Antibody replacements at the surface of a TetR-like protein

The target was a TetR-like C-terminal domain-containing protein from Actinomycetes.

Target sequence: MALPDTGDLESDLRAVLRGTVAALTEPATDRLQRAITAEIQTDLVVADELVYRLLRPQLDATAARITAGVQAGQAGESVNPQLAAELLFGPVFHRWLLRTGPLDDEFADGVLAMVLAGLRPR

Starting antibody Fv, numbered sequentially along each chain: VH: EVKLVESGGDLVKPGGSLKLSCAASGFTYNFDEMSWVRQTPDKRLEWVATIFGDGNDKYYPDSVKGRFTISRDNAKNTLYLQIDSLKSEDTAIYFCARLDWPPFQEYWGQGTSVTVSS VL: DIVMTQSPATLSVTPGDRVSLSCRASQTVLIFLHWYQQKSHESPRLLIKFASFLESGIPSRFSGSGSGSDFTLSINSVEPEDVGVYYCQNLLTVPTTFGGGTKLEIK

In silico complex, binder last:
């Protein structure tokens, strides 16, 4: 699945990051995601299968959108799209998992702003 | 509104081929997996193929591996199942299914009927 | 392949009864099991995801329990519209196999 490409990388990445926050803060999804996360911590074979099904598509789609942004001149050619995608979602997952503070659009926007500074063309 | 509509089911002879289609509409732009599941005349359900996001990761049970090919055209929002070397045990209603991740919402089409008979 | 075994094959009940449907996996599937309802001439409808999580839009009289290899779908007070066939599905491993189904009938 590809992310939307509206021609504006920042807007497209903001939509996906805010959407992820909205999903993780919805109570039923939150509880289900925590149950799944707990199940994968104790079985390496299960963890490999579920990480592949649950995380790889999201990371790959986001990395592909960032790659398209590089090709369109919206990000620098030295950008590592896979690392950039991980940097977008990592702080969201960390805050969600450990409950270290509010998980909301303001947090998502702050994460995005920091990552975009690293994506700028040189 | 999310909708999945299958087409392409038909009556075919053993050894024949069909290509099934599943037209998808109304999706929010989320990460997903899409699958084909068939229901045989005895009402048993059997998963027959899954494809993820960009179309590179495809999975099949041994019963159809090598004969069935799942694919997707994201520009047309269409999922396909090419079914070759058809056998009488392939007679079934074929459903298209989609799991959105997150929030783990699942959607099914209404099915298309494939009959393999002399 | 993980074999999913459902019992009973058919269950005849009166509206208002509390019923339980059994699904057993030949190997552990942890919590990675879905329950489906299929009414006559319809596609399957997801009821319960990951053993115990109710799907959006499904009435609260449905619930799921169990983990590992033994699972139960419960209907607290059966209504006439609950007639149909109920399936469980392994989601942990490929192939994601289904049980043979339990047919629920109203007397």
């Amino acid at each position: 699945m590809a992310l939307p490409d509206t021609g504006d990388l920042e807007s497209d990445l903001r939509a996906v990051l805010r959407g992820t926050v909205a999903a993780l803060t919805e109570p039923a999804t939150d509880r289900l995601q925590r149950a799944i996360t707990a199940e994968i911590q104790t079985d390496l074979v299960v963890a490999d299968e579920l990480v592949y099904r649950l995380l790889r598509p999201q990371l790959d789609a986001t990395a592909a959108r960032i790659t398209a942004g590089v090709q369109a001149g919206q990000a620098g050619e030295s950008v590592n799209p896979q690392l950039a995608a991980e940097l977008l979602f990592g702080p969201v997952f960390h805050r969600w998992l450990l409950r270290t503070g509010p998980l909301d659009d303001e947090f998502a926007d702050g994460v995005l702003a920091m990552v975009l500074a690293g994506l700028r063309p040189r | 509104e999310v909708k999945l509509v299958e087409s392409g089911g038909d009556l075919v002879k053993p050894g024949g081929s069909l290509k099934l289609s599943c037209a998808a509409s109304g999706f929010t732009y989320n990460f997903d997996e899409m699958s084909w599941v068939r229901q045989t005349p005895d009402k048993r359900l059997e998963w027959v193929a899954t494809i993820f996001g960009d179309g590179n990761d495809k999975y099949y049970p041994d019963s159809v591996k090598g004969r069935f090919t799942i694919s997707r055209d994201n520009a047309k929002n269409t999922l396909y199942l090419q079914i070759d070397s058809l056998k009488s045990e392939d007679t079934a209603i074929y459903f298209c299914a989609r799991l959105d991740w997150p929030p783990f919402q699942e959607y099914w089409g209404q099915g298309t009927s494939v009959t393999v008979s002399s | 392949d993980i074999v999913m075994t459902q019992s009973p094959a058919t269950l005849s009940v009166t509206p208002g009864d509390r019923v339980s449907l059994s699904c057993r996996a030949s190997q552990t599937v942890l919590i990675f099991l879905h329950w489906y309802q299929q009414k006559s001439h319809e596609s399957p409808r997801l009821l319960i995801k990951f053993a115990s999580f109710l799907e959006s839009g499904i009435p609260s009289r449905f619930s799921g329990s169990g983990s590992g290899s033994d699972f139960t779908l419960s209907i607290n007070s059966v209504e006439p519209e609950d007639v149909g066939v109920y399936y469980c599905q392994n989601l942990l491993t490929v192939p994601t196999t289904f049980g043979g189904g339990t047919k629920l009938e109203i007397k």

Every structure and every effect on binding described here was predicted by computation, not measured.

The first mutant, VL Phe53 to Trp, was predicted to destabilize the complex. The phenylalanine had rested against the target's Arg31, Leu32 and Ala35 (residues without VH or VL are the target's throughout). The larger indole may have fitted poorly, but the mutant could not be placed reliably. The starting design remained the parent.

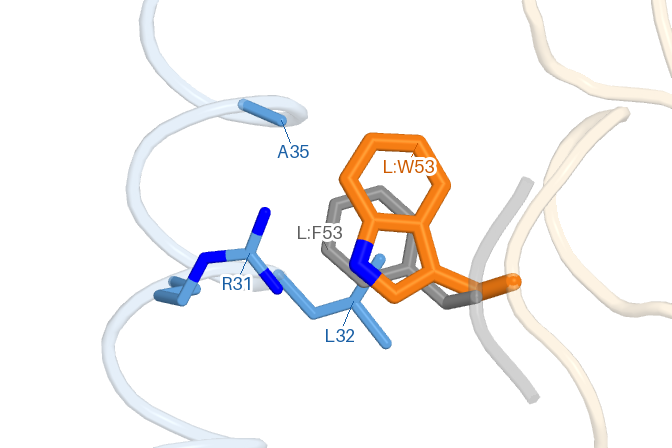
VL Phe53 to Trp near Arg31, Leu32 and Ala35, with the old side chain gray, the new one orange and target residues blue. The close-ups each come from a single predicted structure, whose polar contacts are dashed; the discussion ignores those that don't recur across predictions.

With VH Pro102 to Gln, predicted binding was stronger, and this mutant became the parent. The proline had contacted Ala23, whereas the glutamine only brushed Leu54, Leu55, Gln58 and Phe93. VH Pro103 took over Ala23 and VH Trp101 met Arg53, although VH Gly53 lost its backbone hydrogen bond to Met1. Removing a rigid proline perhaps let CDR-H3 settle better.

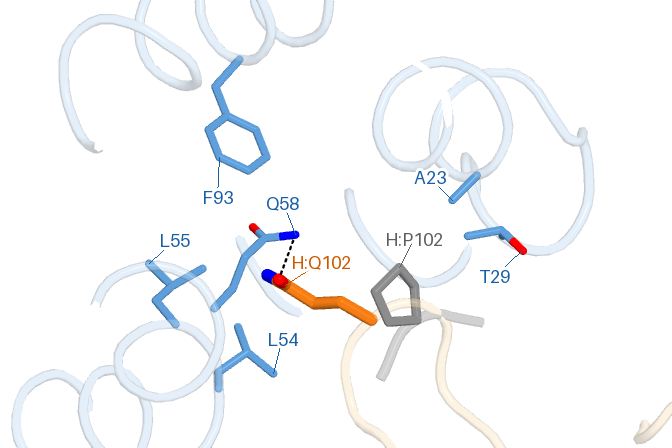
VH Pro102 to Gln, with Ala23, Thr29, Leu54, Leu55, Gln58 and Phe93.

Combining VL Ile31 to Met with VL Phe50 to Tyr had a strongly negative predicted effect, so the parent stayed. The isoleucine had lain against Ala35 and Glu39, the phenylalanine against Leu32 and Ile36. A hydroxyl could be costly on that nonpolar patch, but no dependable structure emerged, and either replacement could be responsible.

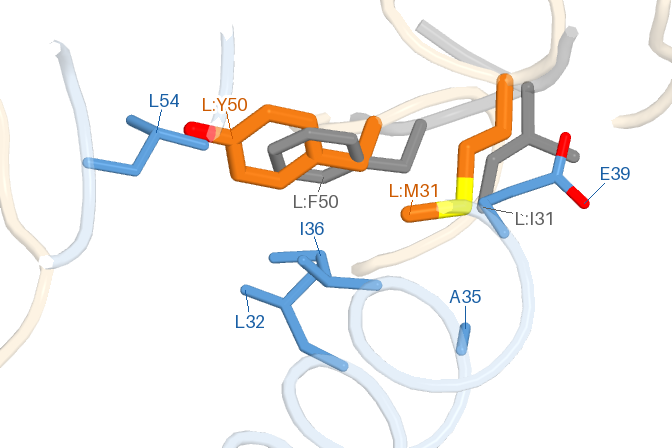
VL Ile31 to Met and VL Phe50 to Tyr, with Leu32, Ala35, Ile36, Glu39 and Leu54.

VH Asp57 to Glu with VL Phe53 to Val gave weaker predicted binding and was dropped. The aspartate had formed a salt bridge with Arg56, and the mutant's placement was uncertain. Both a larger and a smaller residue at VL 53 had now fared worse, suggesting that phenylalanine fitted well, though valine was not tested alone.

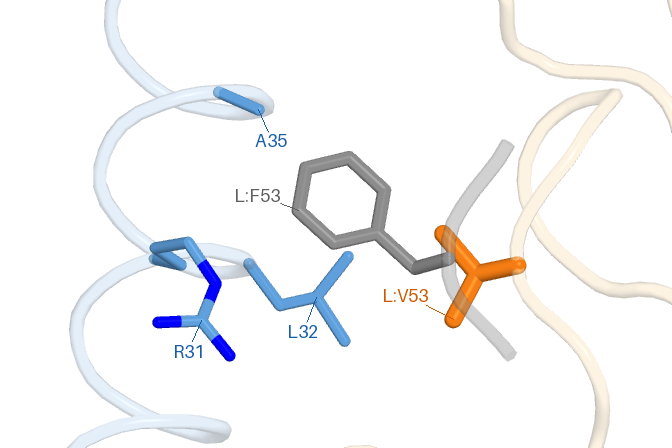
VL Phe53 to Val, with Arg31, Leu32 and Ala35.

Together, VH Phe31 to Ile, VH Phe52 to Leu and VL Leu91 to Ile left predicted binding about the same, and none was retained. VH 31 gave up Met1 for light contact with Ala2, Pro57 and Ala61. VH 52 moved from grazing Arg53 to leaning on Tyr52, while VL 91 lost its backbone hydrogen bond to Arg53. Gains and losses may have cancelled.

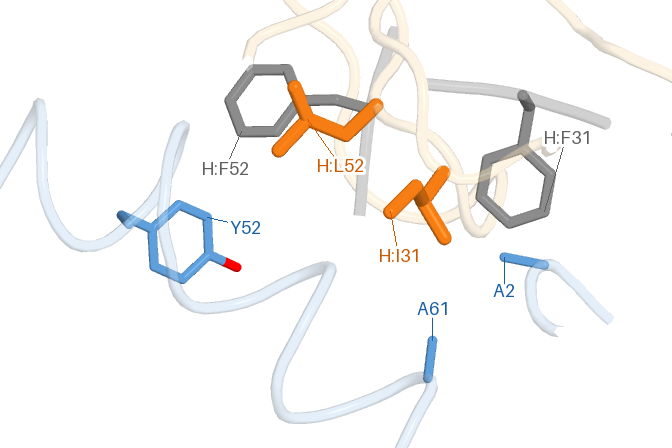
VH Phe31 to Ile and VH Phe52 to Leu, with Ala2, Tyr52 and Ala61, the old binder overlaid on the new pose.

VH Gly53 to Lys was predicted to destabilize the complex severely and was discarded. The glycine had sat at the edge of Arg56, where a long, positive side chain might meet crowding and repulsion. No trustworthy pose was available to check this.

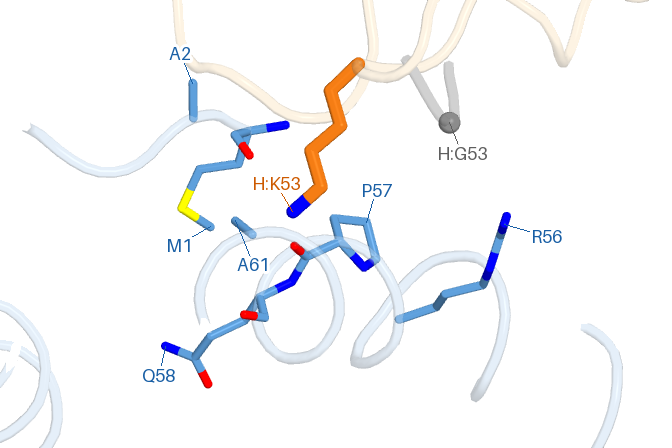
VH Gly53 to Lys overlaid on the earlier design's pose, with Met1, Ala2, Arg56, Pro57, Gln58 and Ala61.

For VL Leu30 to Arg with VL Leu91 to Ile, the predicted effect was positive, and both entered the parent. The leucine at VL 30 had only skimmed Glu39 and Val46. Arginine lay along Glu39, formed a salt bridge with it and hydrogen-bonded to Thr42. VL 91 kept its backbone bond to Arg53. Charge pairing was the plausible explanation, although the arginine was never tested separately.

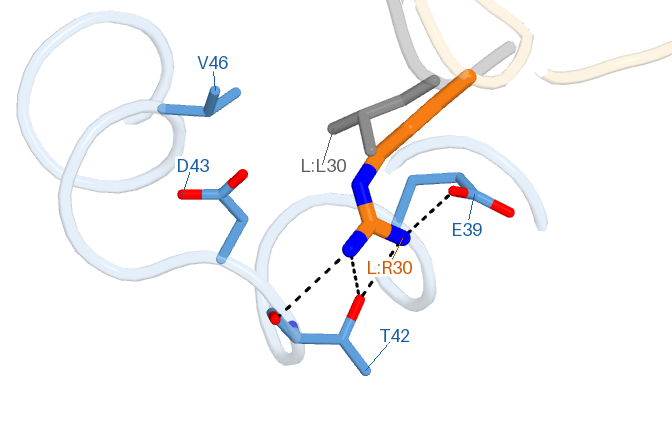
VL Leu30 to Arg, with Glu39, Thr42, Asp43 and Val46.

A mutant carrying VH Phe31 to Ile, VH Asp57 to Ser and VL Val94 to Pro showed little change in predicted binding and was set aside. VH 31 kept Pro57, exchanging Asp60, Ala61 and Ala64 for Gln58. The serine lost the aspartate's hydrogen bond to Tyr52. Proline, which has no backbone NH, lost the valine's backbone bond to Glu49 and its contact with Arg53. New contacts from VH Tyr29 to Pro4 and VH Phe104 to Leu32 may have compensated.

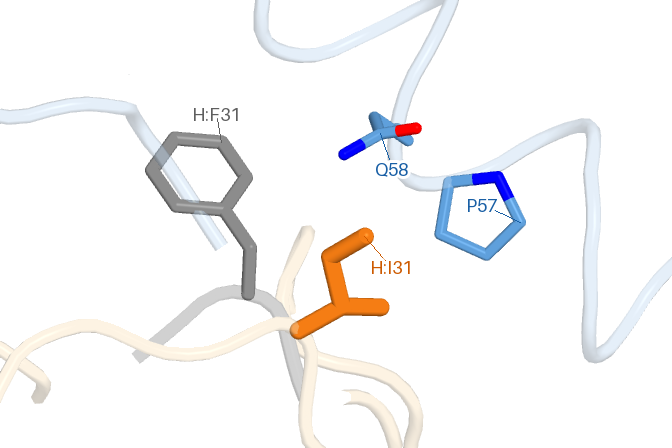
VH Phe31 to Ile, with Pro57 and Gln58, the old binder overlaid on the new pose.

On its own, VH Phe52 to Leu had a neutral predicted effect, leaving the parent unchanged. The ring had contacted Tyr52 and Arg53, and leucine kept only Tyr52. An aromatic side chain seemed dispensable here.

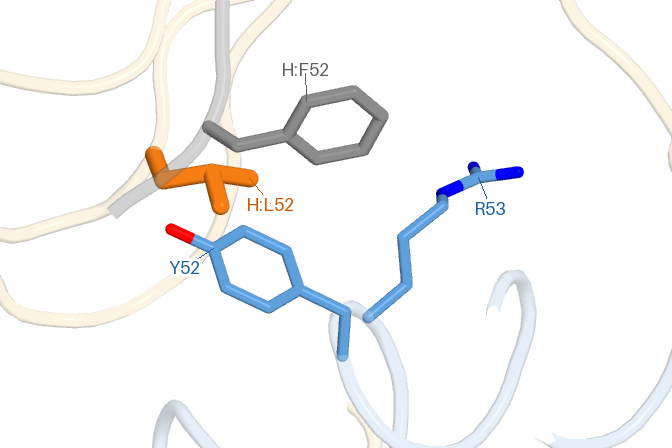
VH Phe52 to Leu, with Tyr52 and Arg53.

The combination of VH Gly53 to Ala, VH Leu99 to Met and VL Val94 to Pro was predicted to stabilize the complex and became the parent. Alanine reached Pro57, where glycine had made no consistent contact. VH 99 stayed marginal to Arg53, and VL 94 let go of Glu49 and Arg53. Meanwhile VH Tyr29 gained Pro4 and Val16, and VH Phe31 gained Leu3. Better nonpolar packing may explain the result, but no single replacement could be credited.

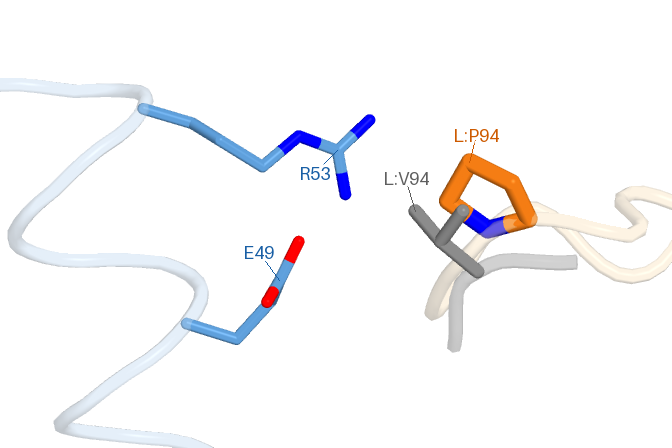
VL Val94 to Pro, with Glu49 and Arg53.

Predicted binding hardly moved with VH Phe52 to Leu, VH Gln102 to Gly and VH Pro103 to Asn, which were not adopted. Leucine preserved the contacts with Tyr52 and Arg53. VH 102 remained peripheral, and VH 103 lost its close fit against Ala23 and Thr29. VH Phe104 traded its backbone bond to Gln33 for packing against Thr29, Gln33 and Ile36, suggesting that the loop could rearrange to compensate.

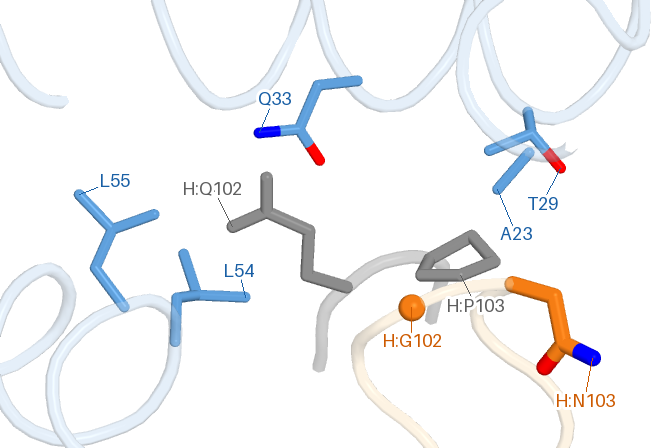
VH Gln102 to Gly and VH Pro103 to Asn, with Ala23, Thr29, Gln33, Leu54 and Leu55.

VH Phe31 to Asp weakened predicted binding, so phenylalanine stayed. Its ring had spanned Leu3, Val16, Pro57, Gln58 and Ala61, whereas aspartate reached only Met1 and Pro57. A short, charged group probably suited this largely hydrophobic patch poorly, while isoleucine had been tolerated in combinations.

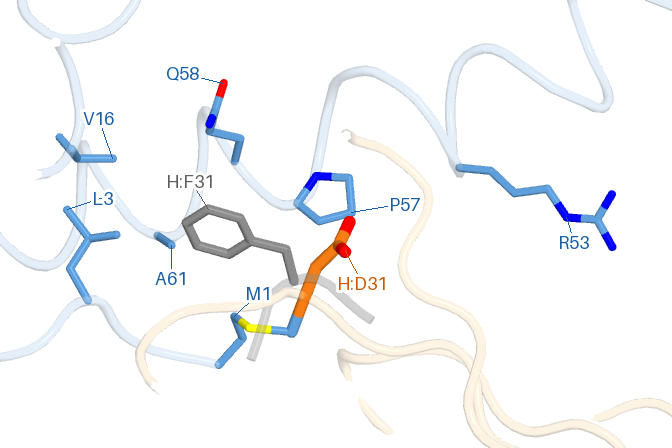
VH Phe31 to Asp, with Met1, Leu3, Val16, Arg53, Pro57, Gln58 and Ala61.

VH Asp57 to Ser made no appreciable difference to predicted binding and was not kept. Serine lost the hydrogen bond to Tyr52, but VH Asp54 formed one instead, apparently standing in for its neighbor.

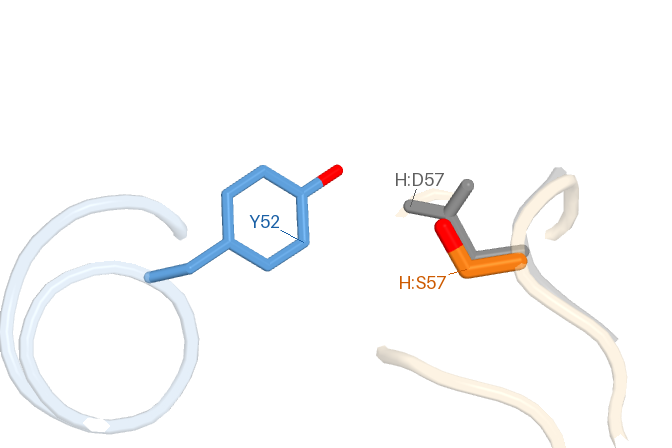
VH Asp57 to Ser, with Tyr52.

For VH Tyr29 to Ser, VH Phe31 to Asn and VH Asp54 to Glu, the predicted effect was negative, and the parent stood. Serine abandoned Leu3, Pro4 and Val16, and asparagine retained only Pro57. VH 54, previously just within reach of Met1, now put its negative charge near Asp60. Both lost hydrophobic coverage and repulsion could have contributed.

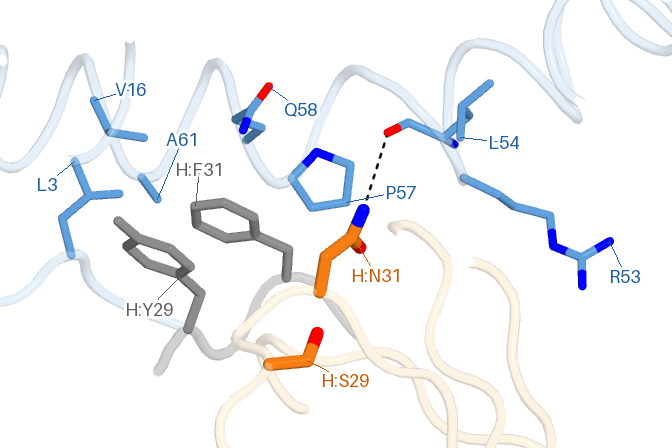
VH Phe31 to Asn and VH Tyr29 to Ser, with Leu3, Val16, Arg53, Leu54, Pro57, Gln58 and Ala61.

VH Phe52 to Leu, VL Pro95 to Arg and VL Thr96 to Leu together strengthened predicted binding, giving a new parent. VH 52 withdrew from Tyr52 and, like the new VL Leu96, only grazed Arg53. VL 95 had no lasting contact before or after. These contacts did not explain the gain. An indirect shift in the loops was possible, since VL Pro94 now met Arg53 and VL Arg30 met Val46.

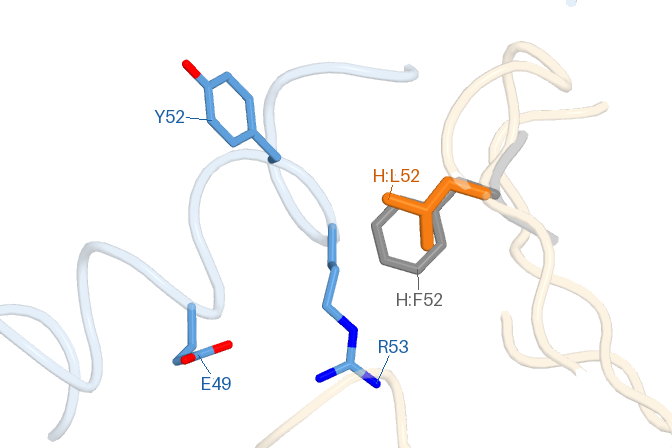
VH Phe52 to Leu, with Glu49, Tyr52 and Arg53.

With VH Glu33 to Lys and VL Leu92 to Phe, predicted binding was much weaker, and both were rejected. The charge reversal removed a salt bridge to Arg53. VL 92 kept Val46 but lost its backbone hydrogen bond to that same arginine. Disrupting Arg53's partners in both chains likely mattered, though the two replacements were not separated.

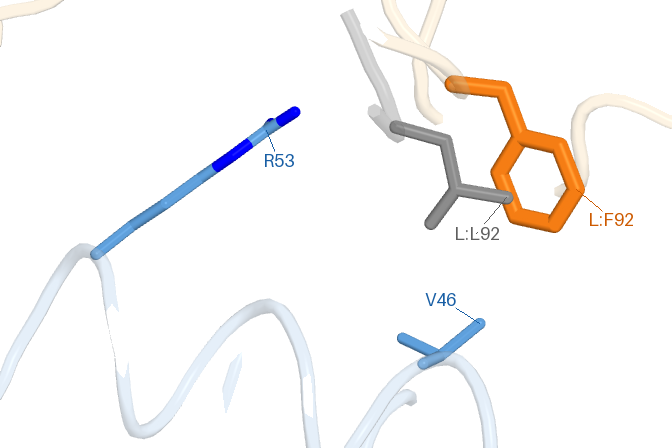
VL Leu92 to Phe, with Val46 and Arg53.

VH Pro103 to Leu with the framework replacement VL Lys49 to Tyr was predicted to destabilize the complex and was not carried forward. Leucine kept Ala23 but lost Thr29, and tyrosine contacted Leu32 as lysine had. VH Trp101 and VH Phe104 lost their backbone bonds to Gln33, and VL Phe53 lost Ala35. The cause was unclear, since an earlier mutant lacking this proline had been neutral.

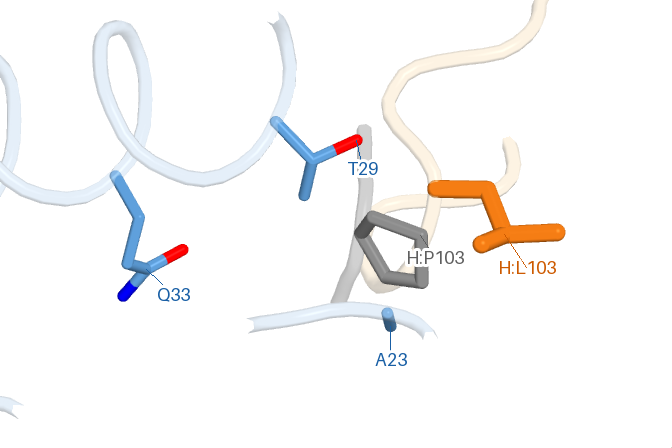
VH Pro103 to Leu, with Ala23, Thr29 and Gln33.

The best design carried VH Leu52, Ala53, Met99 and Gln102, with VL Arg30, Ile91, Pro94, Arg95 and Leu96. Its predicted binding was far stronger than the starting design's, and its interface was modelled with confidence.

Final sequence: VH: EVKLVESGGDLVKPGGSLKLSCAASGFTYNFDEMSWVRQTPDKRLEWVATILADGNDKYYPDSVKGRFTISRDNAKNTLYLQIDSLKSEDTAIYFCARMDWQPFQEYWGQGTSVTVSS VL: DIVMTQSPATLSVTPGDRVSLSCRASQTVRIFLHWYQQKSHESPRLLIKFASFLESGIPSRFSGSGSGSDFTLSINSVEPEDVGVYYCQNILTPRLTFGGGTKLEIK

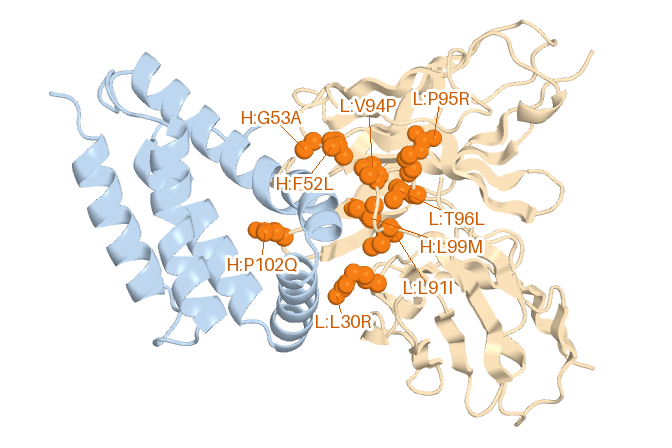
The final complex, with the target pale blue, the binder pale orange and side chains differing from the start as orange spheres.

For this target, the predictions favored complementary charges: glutamate at VH 33 facing Arg53, supported by backbone hydrogen bonds from VL 91 and 92, and arginine at VL 30, which ultimately paired with both Glu39 and Asp43. They favored large hydrophobic side chains at VH 29 and 31 over the Leu3 and Val16 patch, and a small residue at VH 53 beside Pro57. VH Trp101 covered Leu50, Arg53 and Leu54, and joined VH Phe104 in backbone bonding to Gln33. VL Ile31, Phe32, Phe50 and Phe53 covered the helical face from Arg31 to Glu39, though some of these contact residues were never varied.

VH 52 accepted leucine, and VH 57 serine. The predictions argued against aspartate at VH 31, lysine at VH 53 and tryptophan at VL 53. From combined replacements, they also cautioned against small polar residues at VH 29 and 31, a positive charge facing Arg53, and altering VL Ile31 and Phe50 together.